# Editing a nanobody against a LAGLIDADG homing endonuclease domain

The target is a homing endonuclease LAGLIDADG domain-containing protein from Actinomycetota, possibly just one domain of it.

Target sequence: MARRAGRLHVAGAMLYWAEGDKGSRNSARLTNSDPDLLVMFVRFLRTYFELPNEKLRVTCNLFADHLDRQVEIEQFWLDLLELPRTCLCKSSVNVYSKYSQKKRRNKLPYGTTRVGVNSTQVVQSIYGSIQEYGGFERPDWLD

The site is mostly helical. Target Pro35, Val39, Phe76 and Leu80 offer nonpolar surface, alongside Asp36, Arg43, Arg69, Glu72, Asp79, Glu82 and Tyr110. The binder is a nanobody that meets it with all three CDR loops and part of its framework.

Starting sequence: QVQLQESGGGLVQPGGSLRLSCAASGTSVRDNIMGWYRQAPGKERELVASILESGLTNYAESVEGRFTISRDNVKNTLYLQMNSLKPEDTAMYYCRDMSGFSWGQGTQVTVSS

All structures and binding outcomes here are computed predictions, and none comes from an assay. Numbering is sequential along each chain and follows no antibody scheme. Each step edits the working design, the best binder so far.

## Step 1: p.Ser50Met, p.Leu56Tyr, p.Asn58Asp, p.Met98Leu

Binder Ser50 grazes target Leu80, while Leu56 and Met98 rest on target Val39 and Phe76. Binder Asn58 hydrogen-bonds to target Arg43, Glu82 and the Leu80 backbone. The modelled interaction gets much weaker, with no reliable pose. Aspartate may repel target Glu82, but the other edits could matter as much.

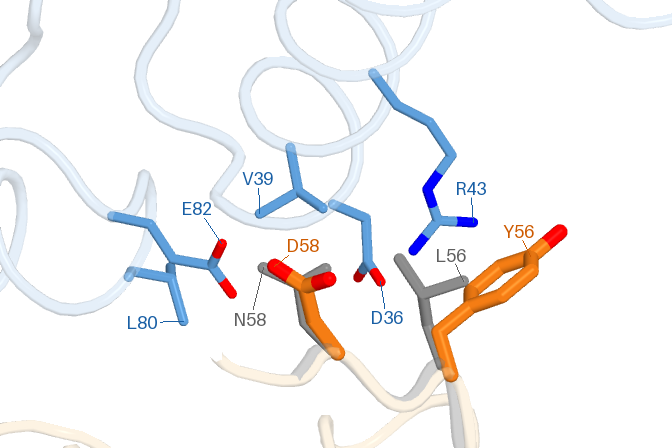
Binder p.Asn58Asp and p.Leu56Tyr on the earlier pose, with old side chains gray, new ones orange, and target Val39, Arg43, Glu82 and neighbours blue. Throughout, dashed lines are the polar contacts of just the one model drawn; some don't hold up in repeat predictions, and the text doesn't count them.

## Step 2: p.Leu52Phe, p.Leu56Ile

In CDR2, Leu52 lies against target Pro35, Asp36 and Leu80, and binder Leu56 against target Val39. Predicted binding weakens sharply, and the binder cannot be placed with confidence. Both replacements are hydrophobic, so shape is the likelier problem.

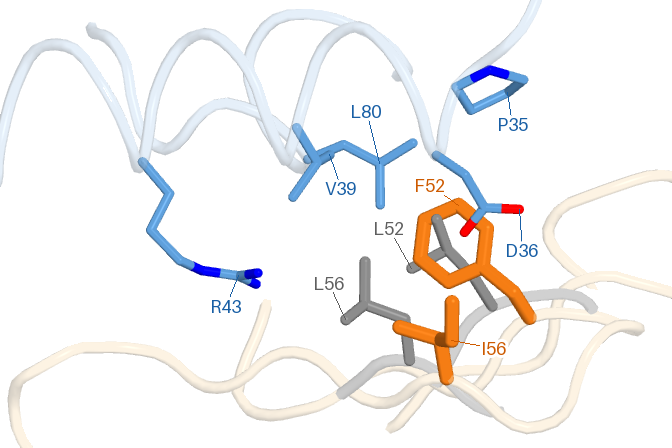
Binder p.Leu52Phe and p.Leu56Ile near target Pro35, Asp36, Val39 and Leu80.

## Step 3: p.Leu56Met, p.Tyr59Ser

Binder Leu56 touches target Val39, and the backbone of binder Tyr59 hydrogen-bonds to target Glu82. The modelled interaction gets stronger, and both edits enter the working design.

Met56 reaches target Arg43 as well as Val39, while binder Ile33, Leu52 and Phe101 gain contact with target Leu80, Val39 and Ile73, respectively. Ser59 only skims target Glu82, and binder Asn58 loses its bond to the target backbone. Flexible methionine may allow closer packing that outweighs these losses, though neither edit is tested alone.

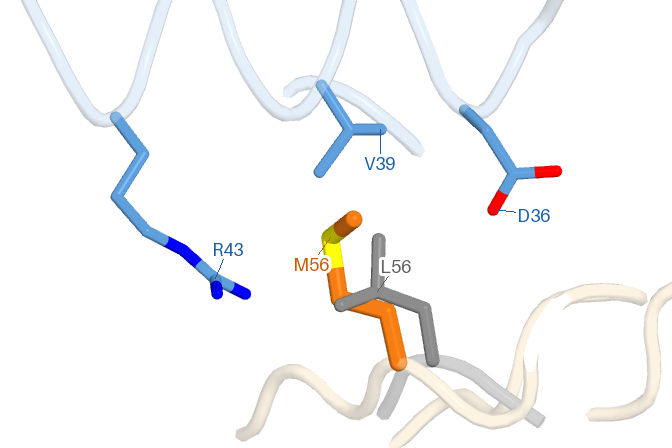
Binder p.Leu56Met beside target Asp36, Val39 and Arg43.

## Step 4: p.Ile33Trp, p.Asn58Gln, p.Ser99Ile, p.Phe101Asn

In CDR1, Ile33 contacts target Pro35, Phe76 and Leu80. Binder Asn58 and Ser99 hydrogen-bond to target Arg43 and Tyr110, and Phe101 in CDR3 covers target Arg69, Glu72, Ile73 and Phe76. The result is a far weaker modelled interaction and an uncertain pose. Tryptophan's bulk, the missing hydroxyl and the lost phenyl ring are all plausible causes.

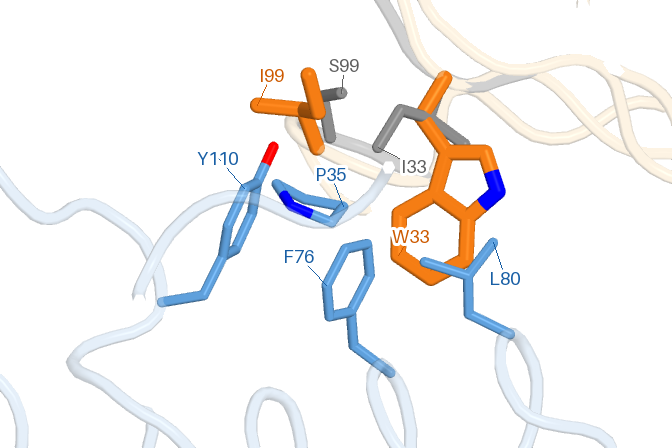
Binder p.Ile33Trp and p.Ser99Ile on the earlier pose, with target Pro35, Phe76, Leu80 and Tyr110.

## Step 5: p.Arg96Asn, p.Ser99Val

In CDR3, Arg96 brushes target Asp79, while Ser99 touches and hydrogen-bonds to target Tyr110. Predicted binding falls steeply, leaving no dependable pose. Valine cannot make a side-chain hydrogen bond, which may explain part of the fall.

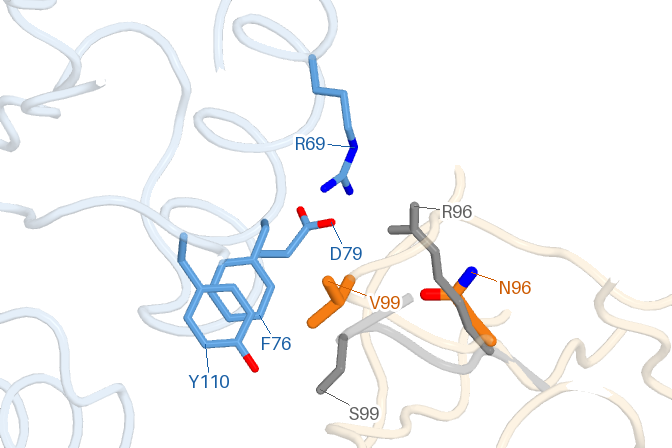
Binder p.Ser99Val and p.Arg96Asn near target Arg69, Phe76, Asp79 and Tyr110.

## Step 6: p.Ser54Gly, p.Asn58Asp, p.Ser59Tyr, p.Phe101Leu

Binder Ser54 and Asn58 hydrogen-bond to target Asp36 and Arg43. Ser59 skims target Glu82, and Phe101 spans target Arg69, Glu72, Ile73 and Phe76. The modelled interaction becomes much weaker, and its geometry is unresolved. Losing both a hydroxyl and a broad aromatic face probably contributes.

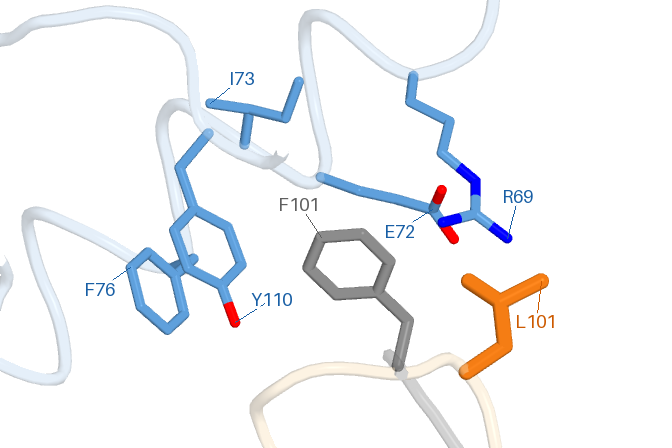
Binder p.Phe101Leu on the earlier pose, with target Arg69, Glu72, Ile73 and Phe76.

## Step 7: p.Asp31Gly, p.Ser99Asp

Asp31 in CDR1 has no consistent partner, whereas binder Ser99 bonds to target Tyr110. Predicted binding is far weaker, and no trustworthy pose emerges. A charge beside the target's aromatic ring may be costly to bury, although glycine could also loosen CDR1.

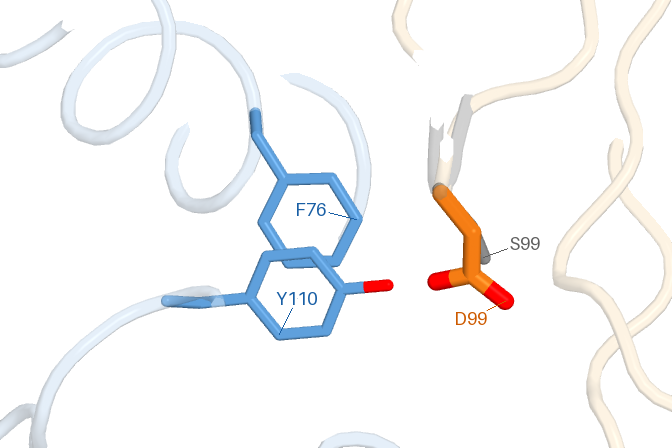
Binder p.Ser99Asp on the earlier pose, with target Phe76 and Tyr110.

## Step 8: p.Ser50Ile, p.Ser54Arg

In CDR2, Ser50 just reaches target Leu80, and Ser54 hydrogen-bonds to target Asp36. The modelled interaction gets weaker, so the working design stands.

Ile50 now presses against target Leu80, and Arg54 forms salt bridges with target Asp34 and Asp36. However, binder Ile33 loses target Leu80, and binder Phe101 loses target Phe76. The larger side chains seem to buy local contacts at the cost of packing elsewhere.

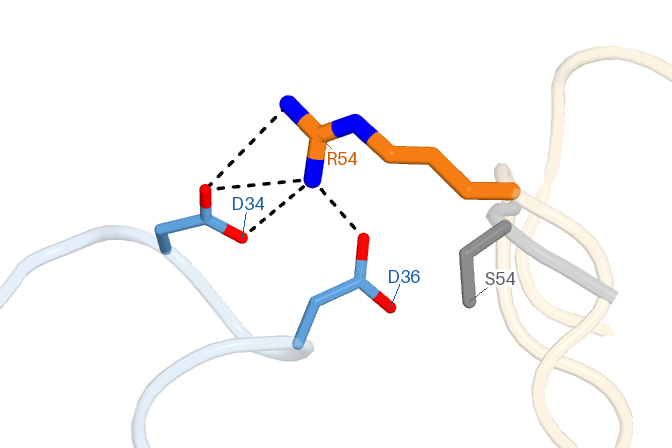
Binder p.Ser54Arg beside target Asp34 and Asp36.

## Step 9: p.Ile33Val, p.Glu53Asn, p.Ser99Thr, p.Gly100Lys

Binder Ile33 meets target Pro35, Phe76 and Leu80, and binder Ser99 bonds to target Tyr110. Glu53 and Gly100 lightly touch target Asp36 and Arg69. Together the edits strengthen the modelled interaction, and all are carried forward.

Thr99 keeps the hydrogen bond and adds contact with target Pro109, plausibly through its extra methyl group. Val33 retains only target Phe76, while Asn53 and Lys100 remain peripheral. Removing a negative charge near target Asp36 may also help, but the contributions cannot be separated.

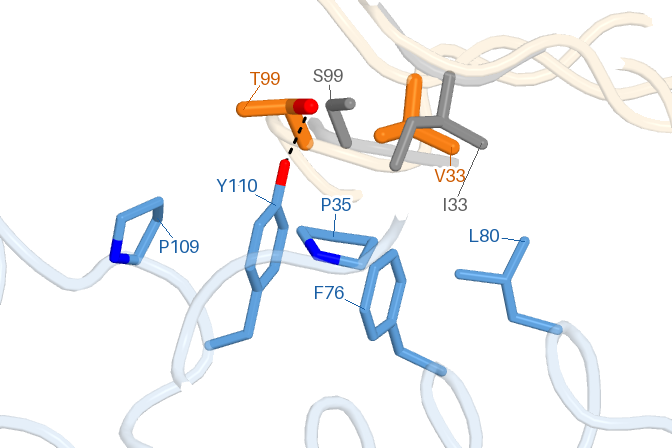
Binder p.Ile33Val and p.Ser99Thr with target Pro35, Phe76, Leu80, Pro109 and Tyr110.

## Step 10: p.Ser50Thr, p.Leu52Ile, p.Asn53Gly, p.Thr57Ser

Binder Leu52 sits among target Pro35, Asp36, Val39 and Leu80. Binder Ser50 and Asn53 graze target Leu80 and Asp36, and the Thr57 backbone bonds to target Arg43. A large drop in predicted binding follows. Ser57 keeps the backbone bond, but Ile52 misses target Pro35 and Leu80, suggesting that isoleucine branches in an unsuitable place.

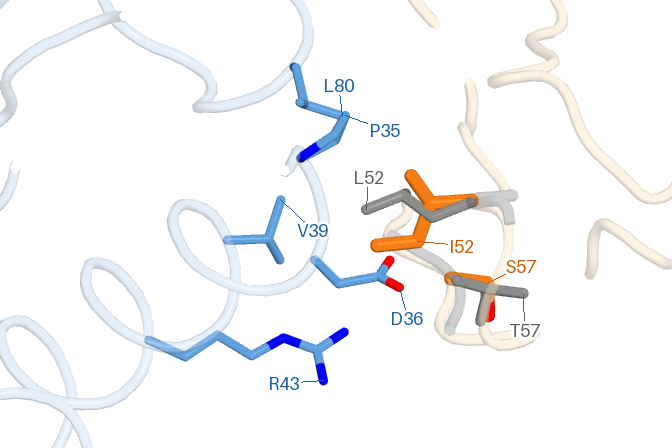
Binder p.Leu52Ile and p.Thr57Ser with target Pro35, Asp36, Val39, Arg43 and Leu80.

## Step 11: p.Val29Ile, p.Arg30Glu, p.Asn58Gln, p.Arg96Lys

Val29 and Arg30 in CDR1 make no lasting contact. Binder Asn58 hydrogen-bonds to target Arg43, and Arg96 brushes target Asp79. The modelled interaction comes out stronger, and the working design takes all four edits.

Gln58 trades the bond to target Arg43 for contact with target Val39 and a hydrogen bond to the target Leu80 backbone. The other new residues have no steady partners, so glutamine's longer reach is a plausible but unproven explanation. Its presence in step 4 suggests that the accompanying edits drove that loss.

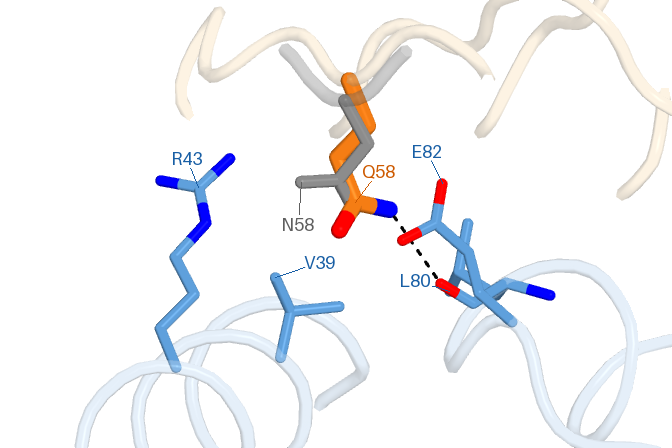
Binder p.Asn58Gln among target Val39, Arg43, Leu80 and Glu82.

## Step 12: p.Leu52Val, p.Thr57Ser, p.Thr99Phe, p.Phe101Pro

Binder Leu52 and Thr57 hold the contacts described in step 10. Thr99 engages target Pro109 and Tyr110, and binder Phe101 covers target Arg69, Glu72, Ile73, Phe76 and Tyr110. The modelled interaction weakens greatly.

Val52 retains only target Asp36, and Pro101 has no stable contact. Phe99 touches target Phe76 and Tyr110 without the hydrogen bond. Losses in both loops probably outweigh a new contact between binder Met56 and target Met40.

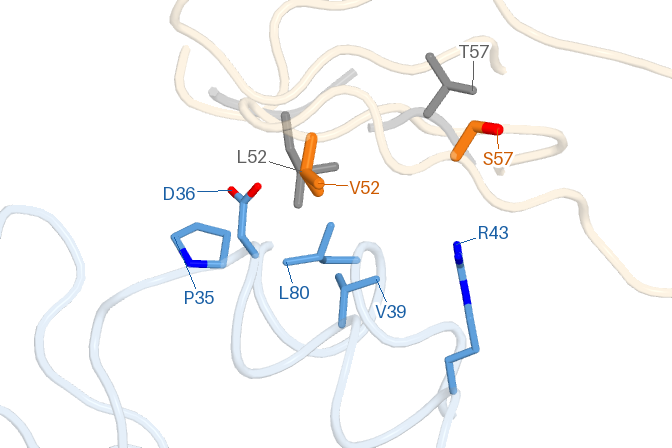
Binder p.Leu52Val and p.Thr57Ser with target Pro35, Asp36, Val39, Arg43 and Leu80.

## Step 13: p.Ser54Asp, p.Thr99Ile

Binder Ser54 and Thr99 hydrogen-bond to target Asp36 and Tyr110. With both replaced, predicted binding is much weaker and the pose is in doubt. Aspartate likely repels target Asp36, while isoleucine keeps threonine's branching but lacks its hydroxyl.

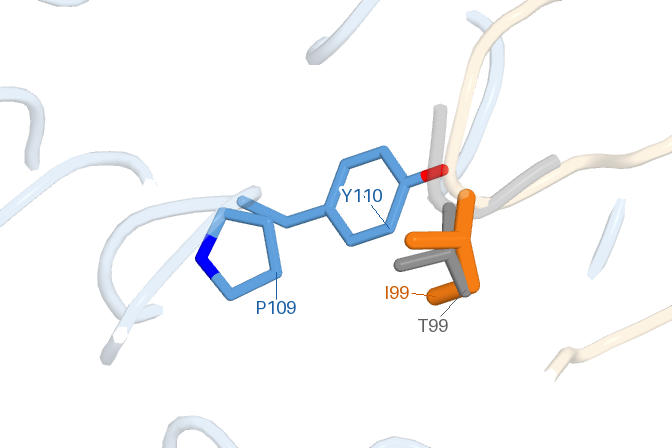
Binder p.Thr99Ile beside target Pro109 and Tyr110.

## Step 14: p.Asn53Glu, p.Met56Leu, p.Gln58Asn, p.Ser59Tyr

These edits restore starting CDR2 residues. Met56 lies along target Asp36, Val39 and Arg43, and binder Gln58 engages target Val39 and Leu80. Binder Asn53 and Ser59 skim target Asp36 and Glu82. The reversal weakens the modelled interaction. Leu56 reaches only target Val39 and Asn58 makes only glancing contacts, consistent with longer side chains suiting both positions.

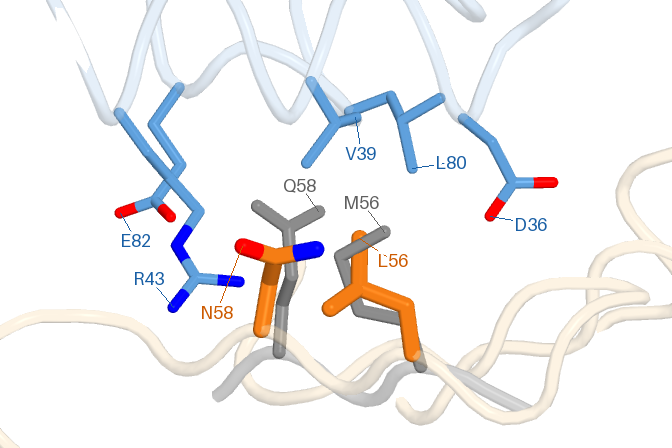
Binder p.Gln58Asn and p.Met56Leu near target Asp36, Val39, Arg43 and Leu80.

## Step 15: p.Leu52Tyr, p.Gln58His

Binder Leu52 contacts target Pro35, Asp36, Val39 and Leu80, sharing the last two with binder Gln58. The modelled interaction ends up far weaker. Tyr52 loses target Val39, His58 lacks the backbone hydrogen bond, and binder Met56 and Thr57 both let go of target Arg43. The rigid rings may displace CDR2.

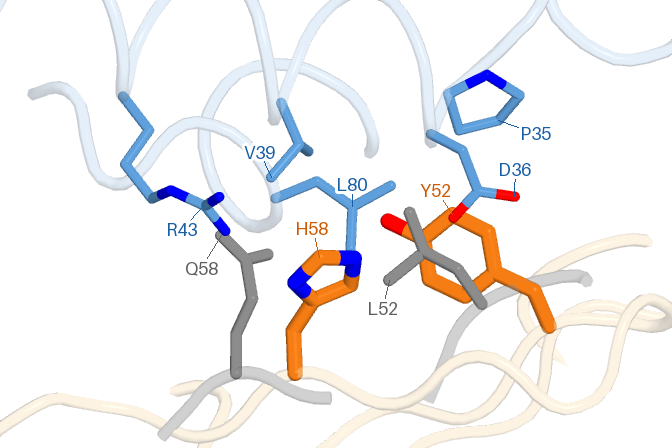
Binder p.Leu52Tyr and p.Gln58His with target Pro35, Asp36, Val39, Arg43 and Leu80.

## Step 16: p.Val33Pro, p.Ser50Thr, p.Met56Leu, p.Phe101Tyr

Binder Val33 rests on target Phe76, and Ser50 grazes target Leu80. Met56 spans target Asp36, Val39 and Arg43, while binder Phe101 holds the broad patch described in step 12. Predicted binding weakens by a wide margin.

Tyr101 keeps only target Arg69 and Glu72, and binder Leu56 only target Arg43. Target Pro35 gains binder Pro33 but loses Leu52, and binder Thr99 exchanges target Pro109 for a backbone bond to target Arg69. Tyrosine's hydroxyl may pull the ring off its nonpolar partners, though the other edits cloud this reading.

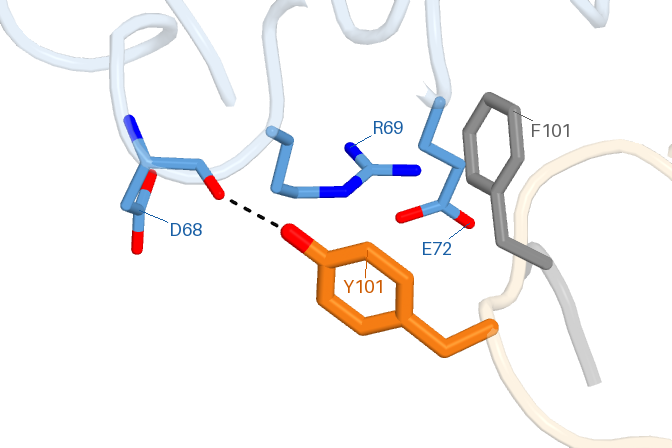
Binder p.Phe101Tyr near target Asp68, Arg69 and Glu72, with the old binder laid onto the new pose.

## The resulting design

The working design from step 11 is the best overall, with a confidently predicted interface and a much stronger modelled interaction than the start. It carries p.Val29Ile, p.Arg30Glu, p.Ile33Val, p.Glu53Asn, p.Leu56Met, p.Asn58Gln, p.Tyr59Ser, p.Arg96Lys, p.Ser99Thr and p.Gly100Lys.

Final sequence: QVQLQESGGGLVQPGGSLRLSCAASGTSIEDNVMGWYRQAPGKERELVASILNSGMTQSAESVEGRFTISRDNVKNTLYLQMNSLKPEDTAMYYCKDMTKFSWGQGTQVTVSS

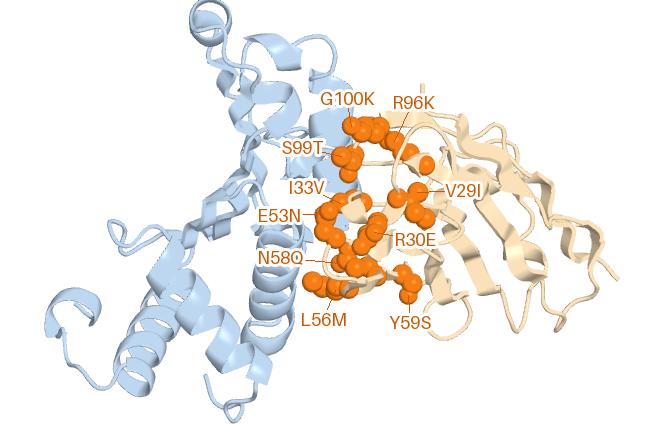
The final complex, with the target pale blue, the binder pale orange and side chains changed from the start as orange spheres.

## What this target wants from a binder

In CDR2, the predictions favor leucine at 52 against target Pro35, Val39 and Leu80, and a small hydroxyl side chain at 54 for target Asp36. They favor long, flexible residues nearby: methionine at 56 across target Val39 and Arg43, and glutamine at 58 for the target Leu80 backbone.

In CDR3, they favor threonine at 99 for target Pro109 and Tyr110, and phenylalanine at 101, which joins binder Val33 and Met98 around target Phe76. Framework Tyr37 and Leu47 contact target Asp79 but are never varied.

The predictions disfavor designs with aromatic or beta-branched residues at binder position 52, acids at 54 or 58, larger residues at 50, no hydroxyl at 99, or any tested replacement for Phe101. Because every step combines edits, these single-position preferences remain inferences.